Researcher: A histidine sits at the end of a helix on the fatty-acid-CoA ligase of Mycobacterium tuberculosis, within the site this nanobody is modelled against.

The target sequence: MVDGANHYPEDIEATIQEITGGRVVAIAVPDDRTEKLVTIIELMKRGRTDEEEKNRLRTVKREVASAISRSHRLRVADVVMVAPGSIPVTTSGKVRRSASVERYLHHEFSRLDAMA

The starting nanobody: EVQLVESGGGVVQPGGSLRLSCAASGSISSIDIMAWYRQAPGKQRELVALISRSGKITSADSVKGRFTISRVNAKDTVYLQMNSLRPEDTALYYCYMLGEADGDAYHYWGQGTLVTVSS

Folding the sequences together gives this model.
Amino acid sequence: MVDGANHYPEDIEATIQEITGGRVVAIAVPDDRTEKLVTIIELMKRGRTDEEEKNRLRTVKREVASAISRSHRLRVADVVMVAPGSIPVTTSGKVRRSASVERYLHHEFSRLDAMA
Amino acid sequence: EVQLVESGGGVVQPGGSLRLSCAASGSISSIDIMAWYRQAPGKQRELVALISRSGKITSADSVKGRFTISRVNAKDTVYLQMNSLRPEDTALYYCYMLGEADGDAYHYWGQGTLVTVSS
Repeated sequence: MVDGANHYPEDIEATIQEITGGRVVAIAVPDDRTEKLVTIIELMKRGRTDEEEKNRLRTVKREVASAISRSHRLRVADVVMVAPGSIPVTTSGKVRRSASVERYLHHEFSRLDAMA
Repeated sequence: EVQLVESGGGVVQPGGSLRLSCAASGSISSIDIMAWYRQAPGKQRELVALISRSGKITSADSVKGRFTISRVNAKDTVYLQMNSLRPEDTALYYCYMLGEADGDAYHYWGQGTLVTVSS
């Protein structure tokens, strides 16, 4: 459940995966009223320069937020872009949403767009 | 159905102490995070402190050094020891637990316990 509504995280994840092609997890995170939608997206580096990569990341963030708004009528509170392998998974390869919430709340994701 | 039951709130003078507790009244298969949030009158709800199953803690800067979160996994119970209380700590304090089943996240909230710090 995200934003107190009946939105399945798999459907949100699939929408984003159409844009980015990699592993995605959609999570509900406690906020100032109920829960907020946070999306965590694994992205391979594609830009040939730092400036190209920054522009690509900005574009991905905008496109993801727009697609979720159009397809699900949800506002994405945070789009976290990370290196491949950052999202915790089960032994079968399923994303671990609870572990992802835990890492997010502890500020443990290394964000690509934070100029790390 | 799982319910989180908070206790320990009350009225206390500045500089005083209170200990909040919260226990789950049903079965939660796995609890990754236990936490306390608070909401002061006219303000947005904010994280006070959270604690992972392993004991890892994250706390708001405004309470570091004064509040200590702890948990007892065998009892599905979380505590908040609040020392050196200030009027700005006055709020409704909510217990939160993050459960996990088969990789999915489940969010549980208590009804809240009121803490009033009056000068």

Numbering runs sequentially along each chain, not by an antibody scheme. How do the two meet?

Modeller: Every structure and outcome here is a computed prediction, plausible but unverified by measurement. That histidine, target H106, faces the binder's L50, S52, K56 and T58 in CDR2. CDR1 meets target S98 and E102 on the same helix, and CDR3 reaches the basic K94, R96 and R97. The framework and binder Y96 cover the target's P30 region.

Researcher: The first round mutates the binder with I57→T and Y96→R. Does it hold on as well as before?

Modeller: Yes, about as well, by prediction. R96 keeps the tyrosine's contact with target P30 and adds a salt bridge to E35 and a hydrogen bond to T34's backbone. Binder T57 makes no lasting contact. The pose shifts and binder Y37 leaves P30, perhaps offsetting the gains. The starting design remains the current lead.

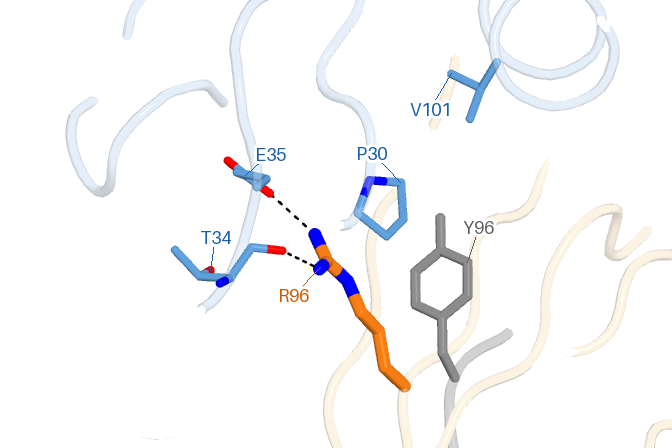
Y96→R beside target P30, T34 and E35, with the old side chain gray, the new one orange and target residues blue. Throughout, dashed lines are the polar contacts of just the one model drawn; the discussion ignores those that don't recur across predictions.

Researcher: Is the variant with L50→F and I57→S predicted to bind more strongly?

Modeller: No, more weakly. F50 rests against target L105 and H106 as leucine does, while S57 gives up a marginal touch. Binder T58 loses its hydrogen bond to H106, and two more distant bonds go too. The larger ring may disturb the fit, but the mutations are not separated.

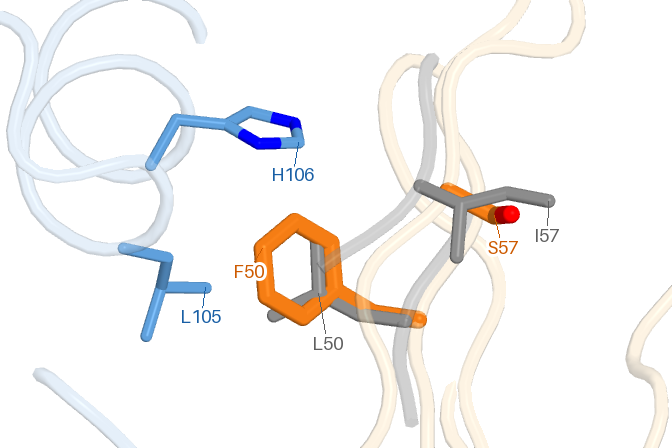
L50→F and I57→S near target L105 and H106.

Researcher: What happens when the binder carries D32→I?

Modeller: Predicted binding improves. The aspartate hydrogen-bonds to target S98 but sits near the similarly negative E102. Isoleucine lies against E102 instead, and binder E100 picks up a bond to S98. Relief of charge repulsion is the likely reason. This becomes the current lead.

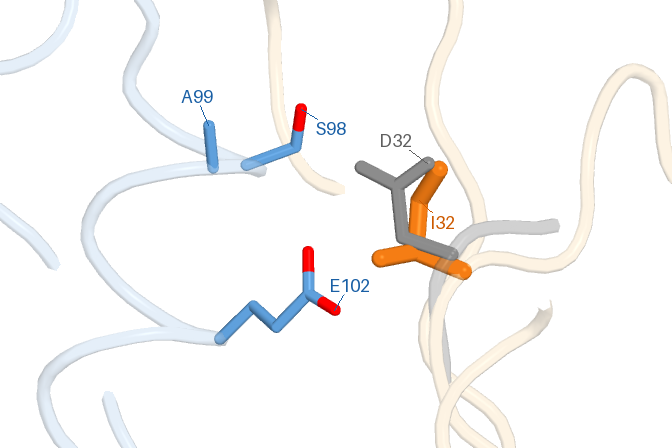
D32→I beside target S98, A99 and E102.

Researcher: Which way does affinity move with I32→L and Y96→V?

Modeller: Sharply downward, in the prediction. The current lead has I32 against target E102 and Y96 against target P30. The variant cannot be placed reliably, so there are no new contacts to explain the drop.

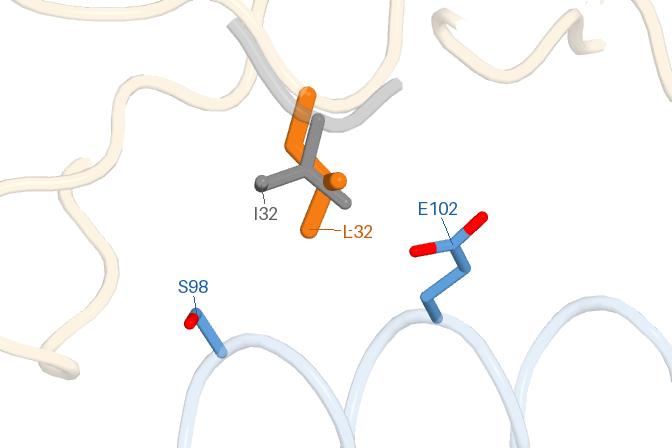
I32→L with target S98 and E102.

Researcher: Do K56→R and T58→Y leave binding intact?

Modeller: No, they are predicted to impair it severely. Arginine preserves the lysine's contact with target H106 and salt bridge to E108. Tyrosine loses the threonine's hydrogen bond to H106 and finds no steady partner, while binder L50 also leaves H106. A looser hold on that histidine may be the cost.

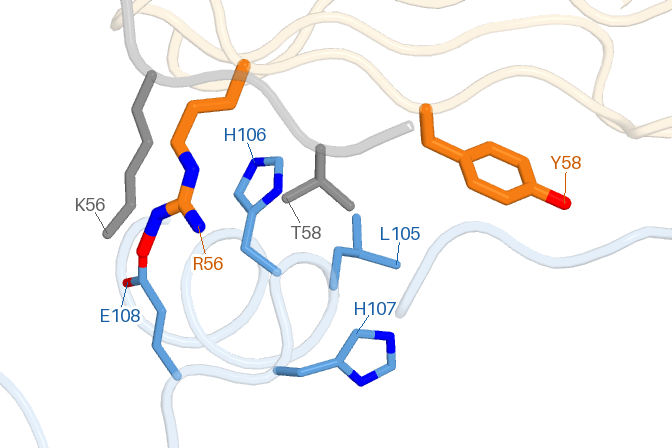
K56→R and T58→Y around target H106 and E108.

Researcher: Tell me plainly whether G103→N with A105→N helps or harms.

Modeller: It harms predicted binding. N103 bonds to the backbone of target V95 and R97, where glycine bonds only to R97, and N105 adds a bond to target S98, which alanine just touches. But binder D104 loses its salt bridge to R97, and binder H107 and W109 lose hydrogen bonds. The new polar contacts apparently do not repay that.

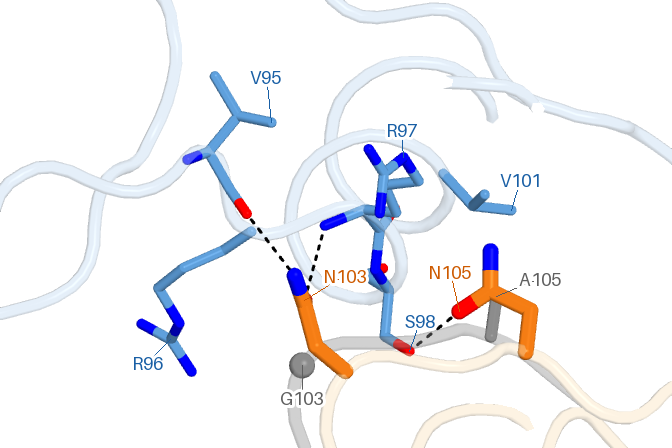
G103→N and A105→N along target V95, R97 and S98.

Researcher: Does the G103→V variant hold on as well as the current lead?

Modeller: Yes, and it is predicted to do better. Valine keeps the backbone bond to target R97, adds one to S98, and nestles against K94 and R96. Those charged residues have long hydrocarbon stems, which plausibly suit a small nonpolar neighbour. The current lead now carries I32 and V103.

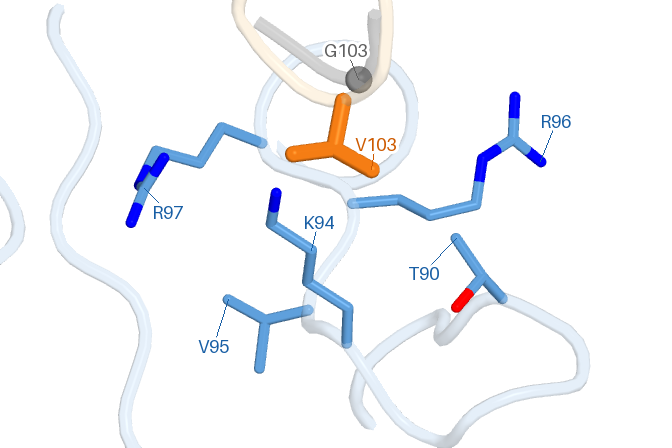
G103→V among target K94, R96 and R97.

Researcher: Is E100→T expected to bind more strongly?

Modeller: No, it appears comparable. Threonine gives up the salt bridge to target R96 but retains the hydrogen bond to S98, suggesting that this bridge is dispensable. The mutation is not kept.

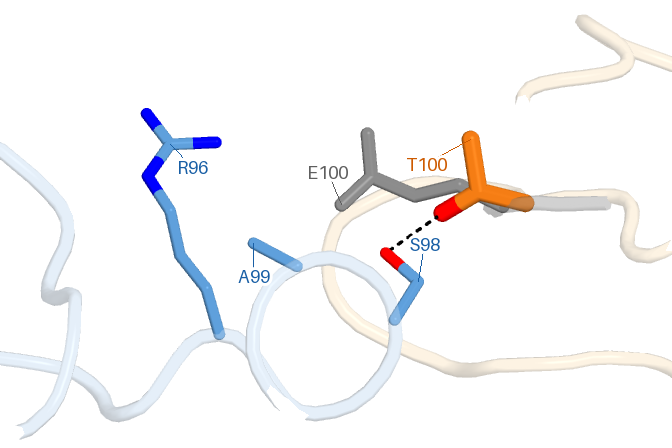
E100→T beside target R96 and S98.

Researcher: What happens to binding with L98→F?

Modeller: It is predicted to deteriorate. Leucine touches target V101, and phenylalanine reaches S98 as well. However, binder Q44 and R45 lose contacts with target D32 and D31, and binder E100 loses its salt bridge. The extra bulk may lever the surfaces apart.

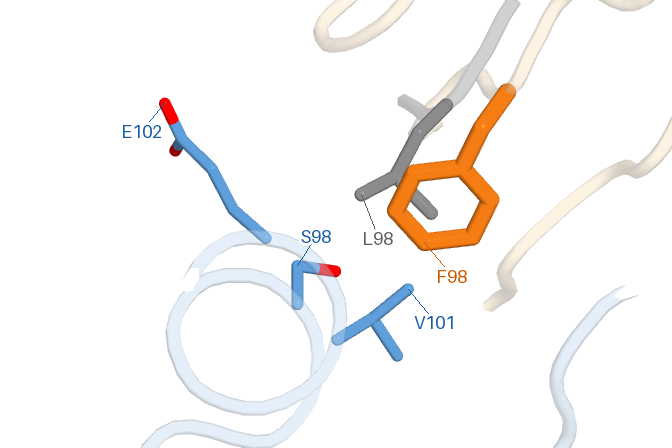
L98→F facing target S98, V101 and E102.

Researcher: Where does affinity go with L50→N and D102→S?

Modeller: Far downward, as modelled. Asparagine trades leucine's packing against target L105 and H106 for a hydrogen bond to H106, and binder S52 loses its bonds to target E102 and H106. Serine forfeits the aspartate's salt bridge to target K94. Either mutation could be responsible.

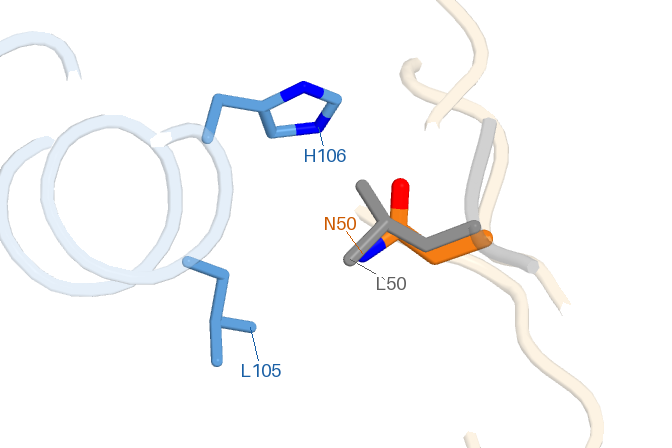
L50→N beside target L105 and H106.

Researcher: Does binding survive L50→I with K56→N?

Modeller: It is predicted to suffer badly. Isoleucine still meets target L105 and H106, and N56 still touches H106, but its link to target E108 is a hydrogen bond where lysine makes a salt bridge. Lost charge or altered branching might matter, though such similar contacts hardly explain so large a fall.

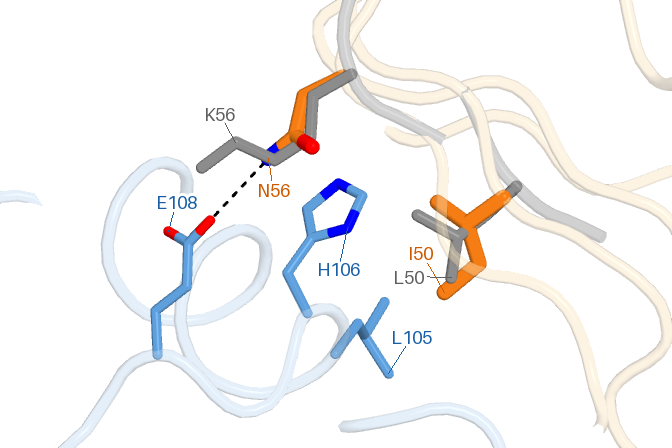
L50→I and K56→N with target L105, H106 and E108.

Researcher: Do L50→M and A105→T help or harm?

Modeller: They harm predicted binding greatly. Methionine keeps leucine's partners, and threonine extends alanine's contact with target S98 to R97. Yet binder S52 loses its bond to target H106, binder D102 its bridge to K94, and binder V103 its contact with R96. Either replacement may be displacing its neighbours.

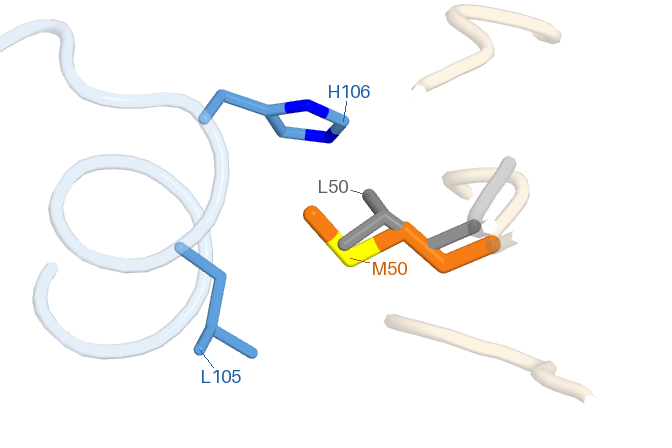
L50→M next to target L105 and H106.

Researcher: With I33→A and D104→E, does the binder hold on as well?

Modeller: Yes, and better still, by prediction. Alanine drops the isoleucine's contact with target E102, which binder L98 now touches. Glutamate keeps the salt bridge to target R97 and also lies along it, despite approaching the negative target E10. Neither mutation can take sole credit, and both join the current lead.

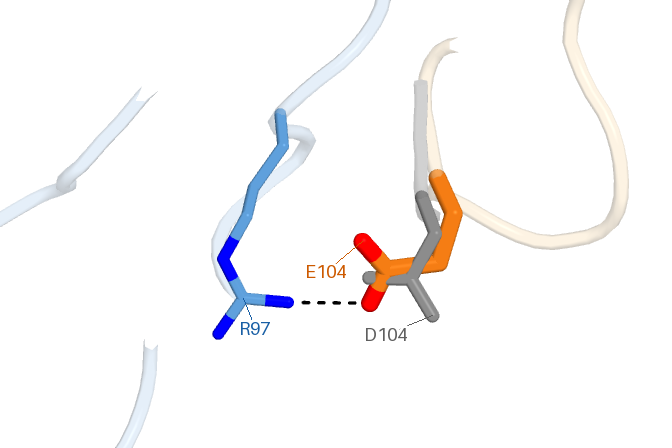
D104→E beside target R97.

Researcher: Are G99→A and E104→N predicted to strengthen binding?

Modeller: No, it looks comparable. Binder position 99 only grazes target S98 either way. Asparagine replaces the salt bridge to target R97 with a hydrogen bond and removes the like charge near E10. The current lead stands.

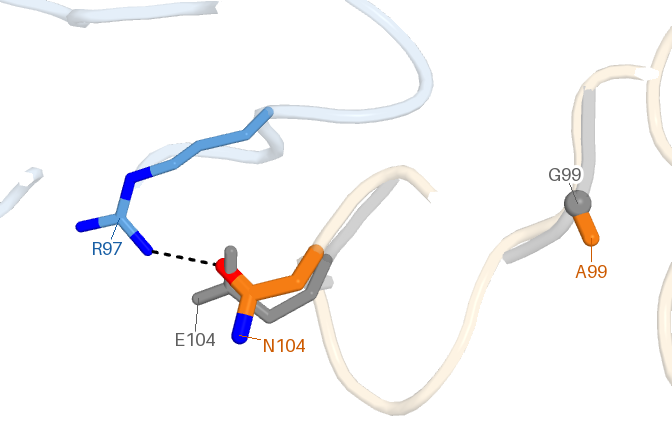
G99→A and E104→N with target R97.

Researcher: What happens in the round with L50→Y and H107→N?

Modeller: Computed binding deteriorates steeply. In the current lead, L50 covers target L105 and H106, while binder H107 bonds to the backbone of target A28 and touches E35. The variant has no trustworthy arrangement on the target, so the cause stays open.

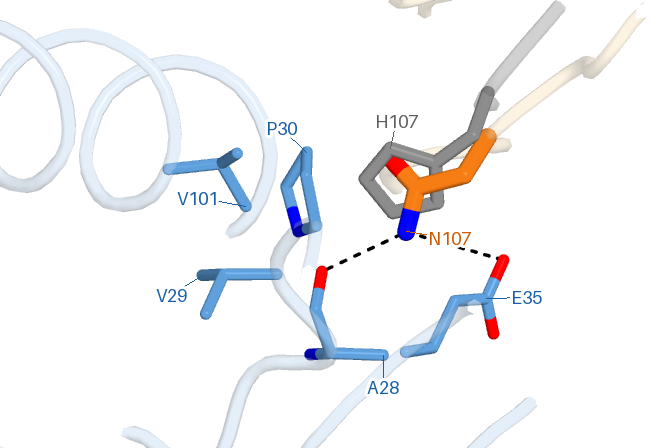
Binder H107→N near target A28, P30 and E35.

Researcher: Which way does affinity move with E104→N alone?

Modeller: It is expected to stay put. Again a hydrogen bond to target R97 replaces the salt bridge and packing. Losing attraction to R97 may balance losing repulsion from target E10. The current lead keeps E104.

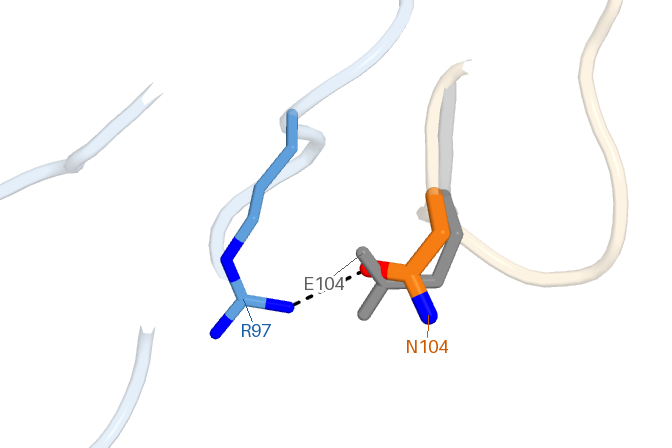
E104→N facing target R97.

Researcher: Does G99→A alone leave binding intact?

Modeller: Yes, essentially untouched in the prediction. Alanine, like glycine, only brushes target S98, and binder V103 loses a backbone bond to S98 without evident cost. Glycine stays.

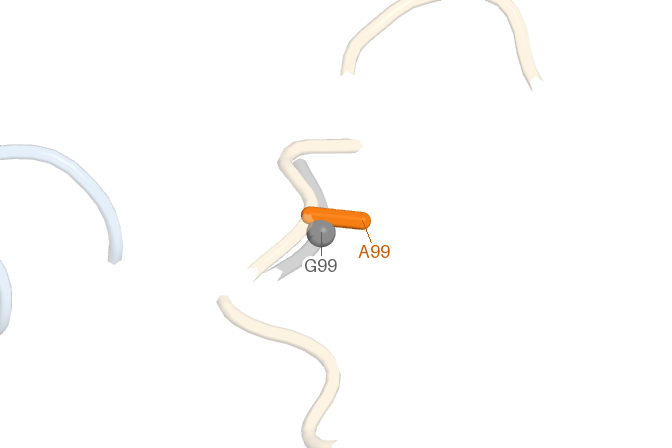
G99→A, with no target residue near enough to draw.

Researcher: Plainly, does Y96→I help or harm?

Modeller: It harms predicted binding severely. Tyrosine rests on target P30, which isoleucine scarcely reaches, and new contacts from binder Y37 and H107 do not compensate. Reach seems to matter: the long arginine keeps this contact in a tolerated pair, whereas the short valine belongs to a very poor one.

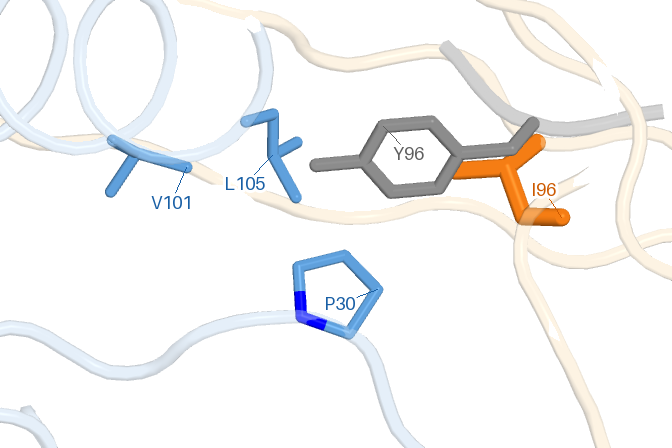
Y96→I near target P30, V101 and L105.

Researcher: Does the variant with L50→P and Y96→F hold on as well as before?

Modeller: No, it is modelled as holding far less well. Phenylalanine still meets target P30, and proline still meets L105 and H106, but binder S52 loses its bonds to target E102 and H106. Proline may distort the CDR2 backbone, although the missing tyrosine hydroxyl could also contribute.

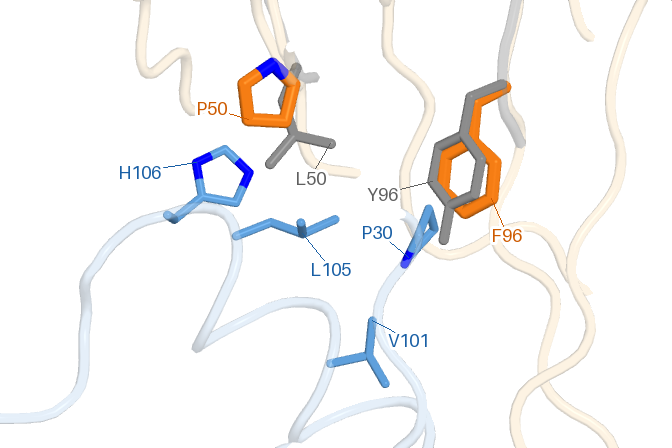
L50→P and Y96→F with target P30, L105 and H106.

Researcher: Which design comes out best overall?

Modeller: The one carrying D32→I, I33→A, G103→V and D104→E, which is predicted to bind far better than the start, with a confidently modelled interface.

Its sequence: EVQLVESGGGVVQPGGSLRLSCAASGSISSIIAMAWYRQAPGKQRELVALISRSGKITSADSVKGRFTISRVNAKDTVYLQMNSLRPEDTALYYCYMLGEADVEAYHYWGQGTLVTVSS

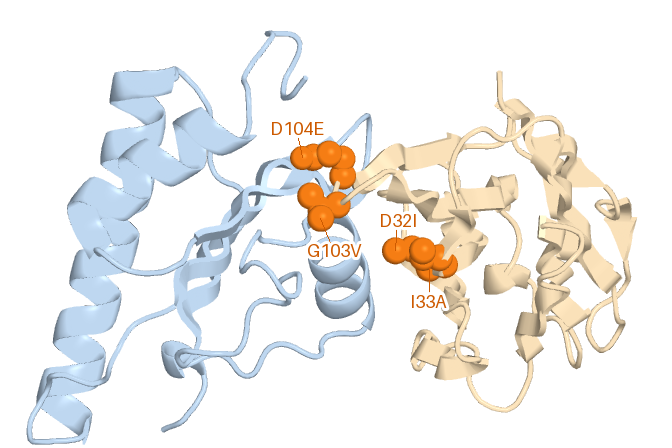
The final complex, target pale blue and binder pale orange, with side chains that differ from the start as orange spheres.

Researcher: So what does this target want from a binder?

Modeller: The predictions favor a nonpolar residue over an acid at binder position 32, beside target E102, and valine at 103, against the stems of target K94 and R96. Binder position 96 needs enough reach to cover target P30, as tyrosine has, while 98 prefers leucine to phenylalanine. A33 and E104 are favored as a pair, and positions 100 and 104 each tolerate a neutral hydrogen-bonding residue.

Around target H106 and E108, they favor keeping binder L50, S52, K56 and T58, which supply nonpolar packing, small hydroxyl groups and a positive charge. Every replacement of L50 fares worse, though always alongside another mutation. Avoid shortening binder position 96, and avoid adding bulk or polar groups at the expense of the neighbours' existing bonds.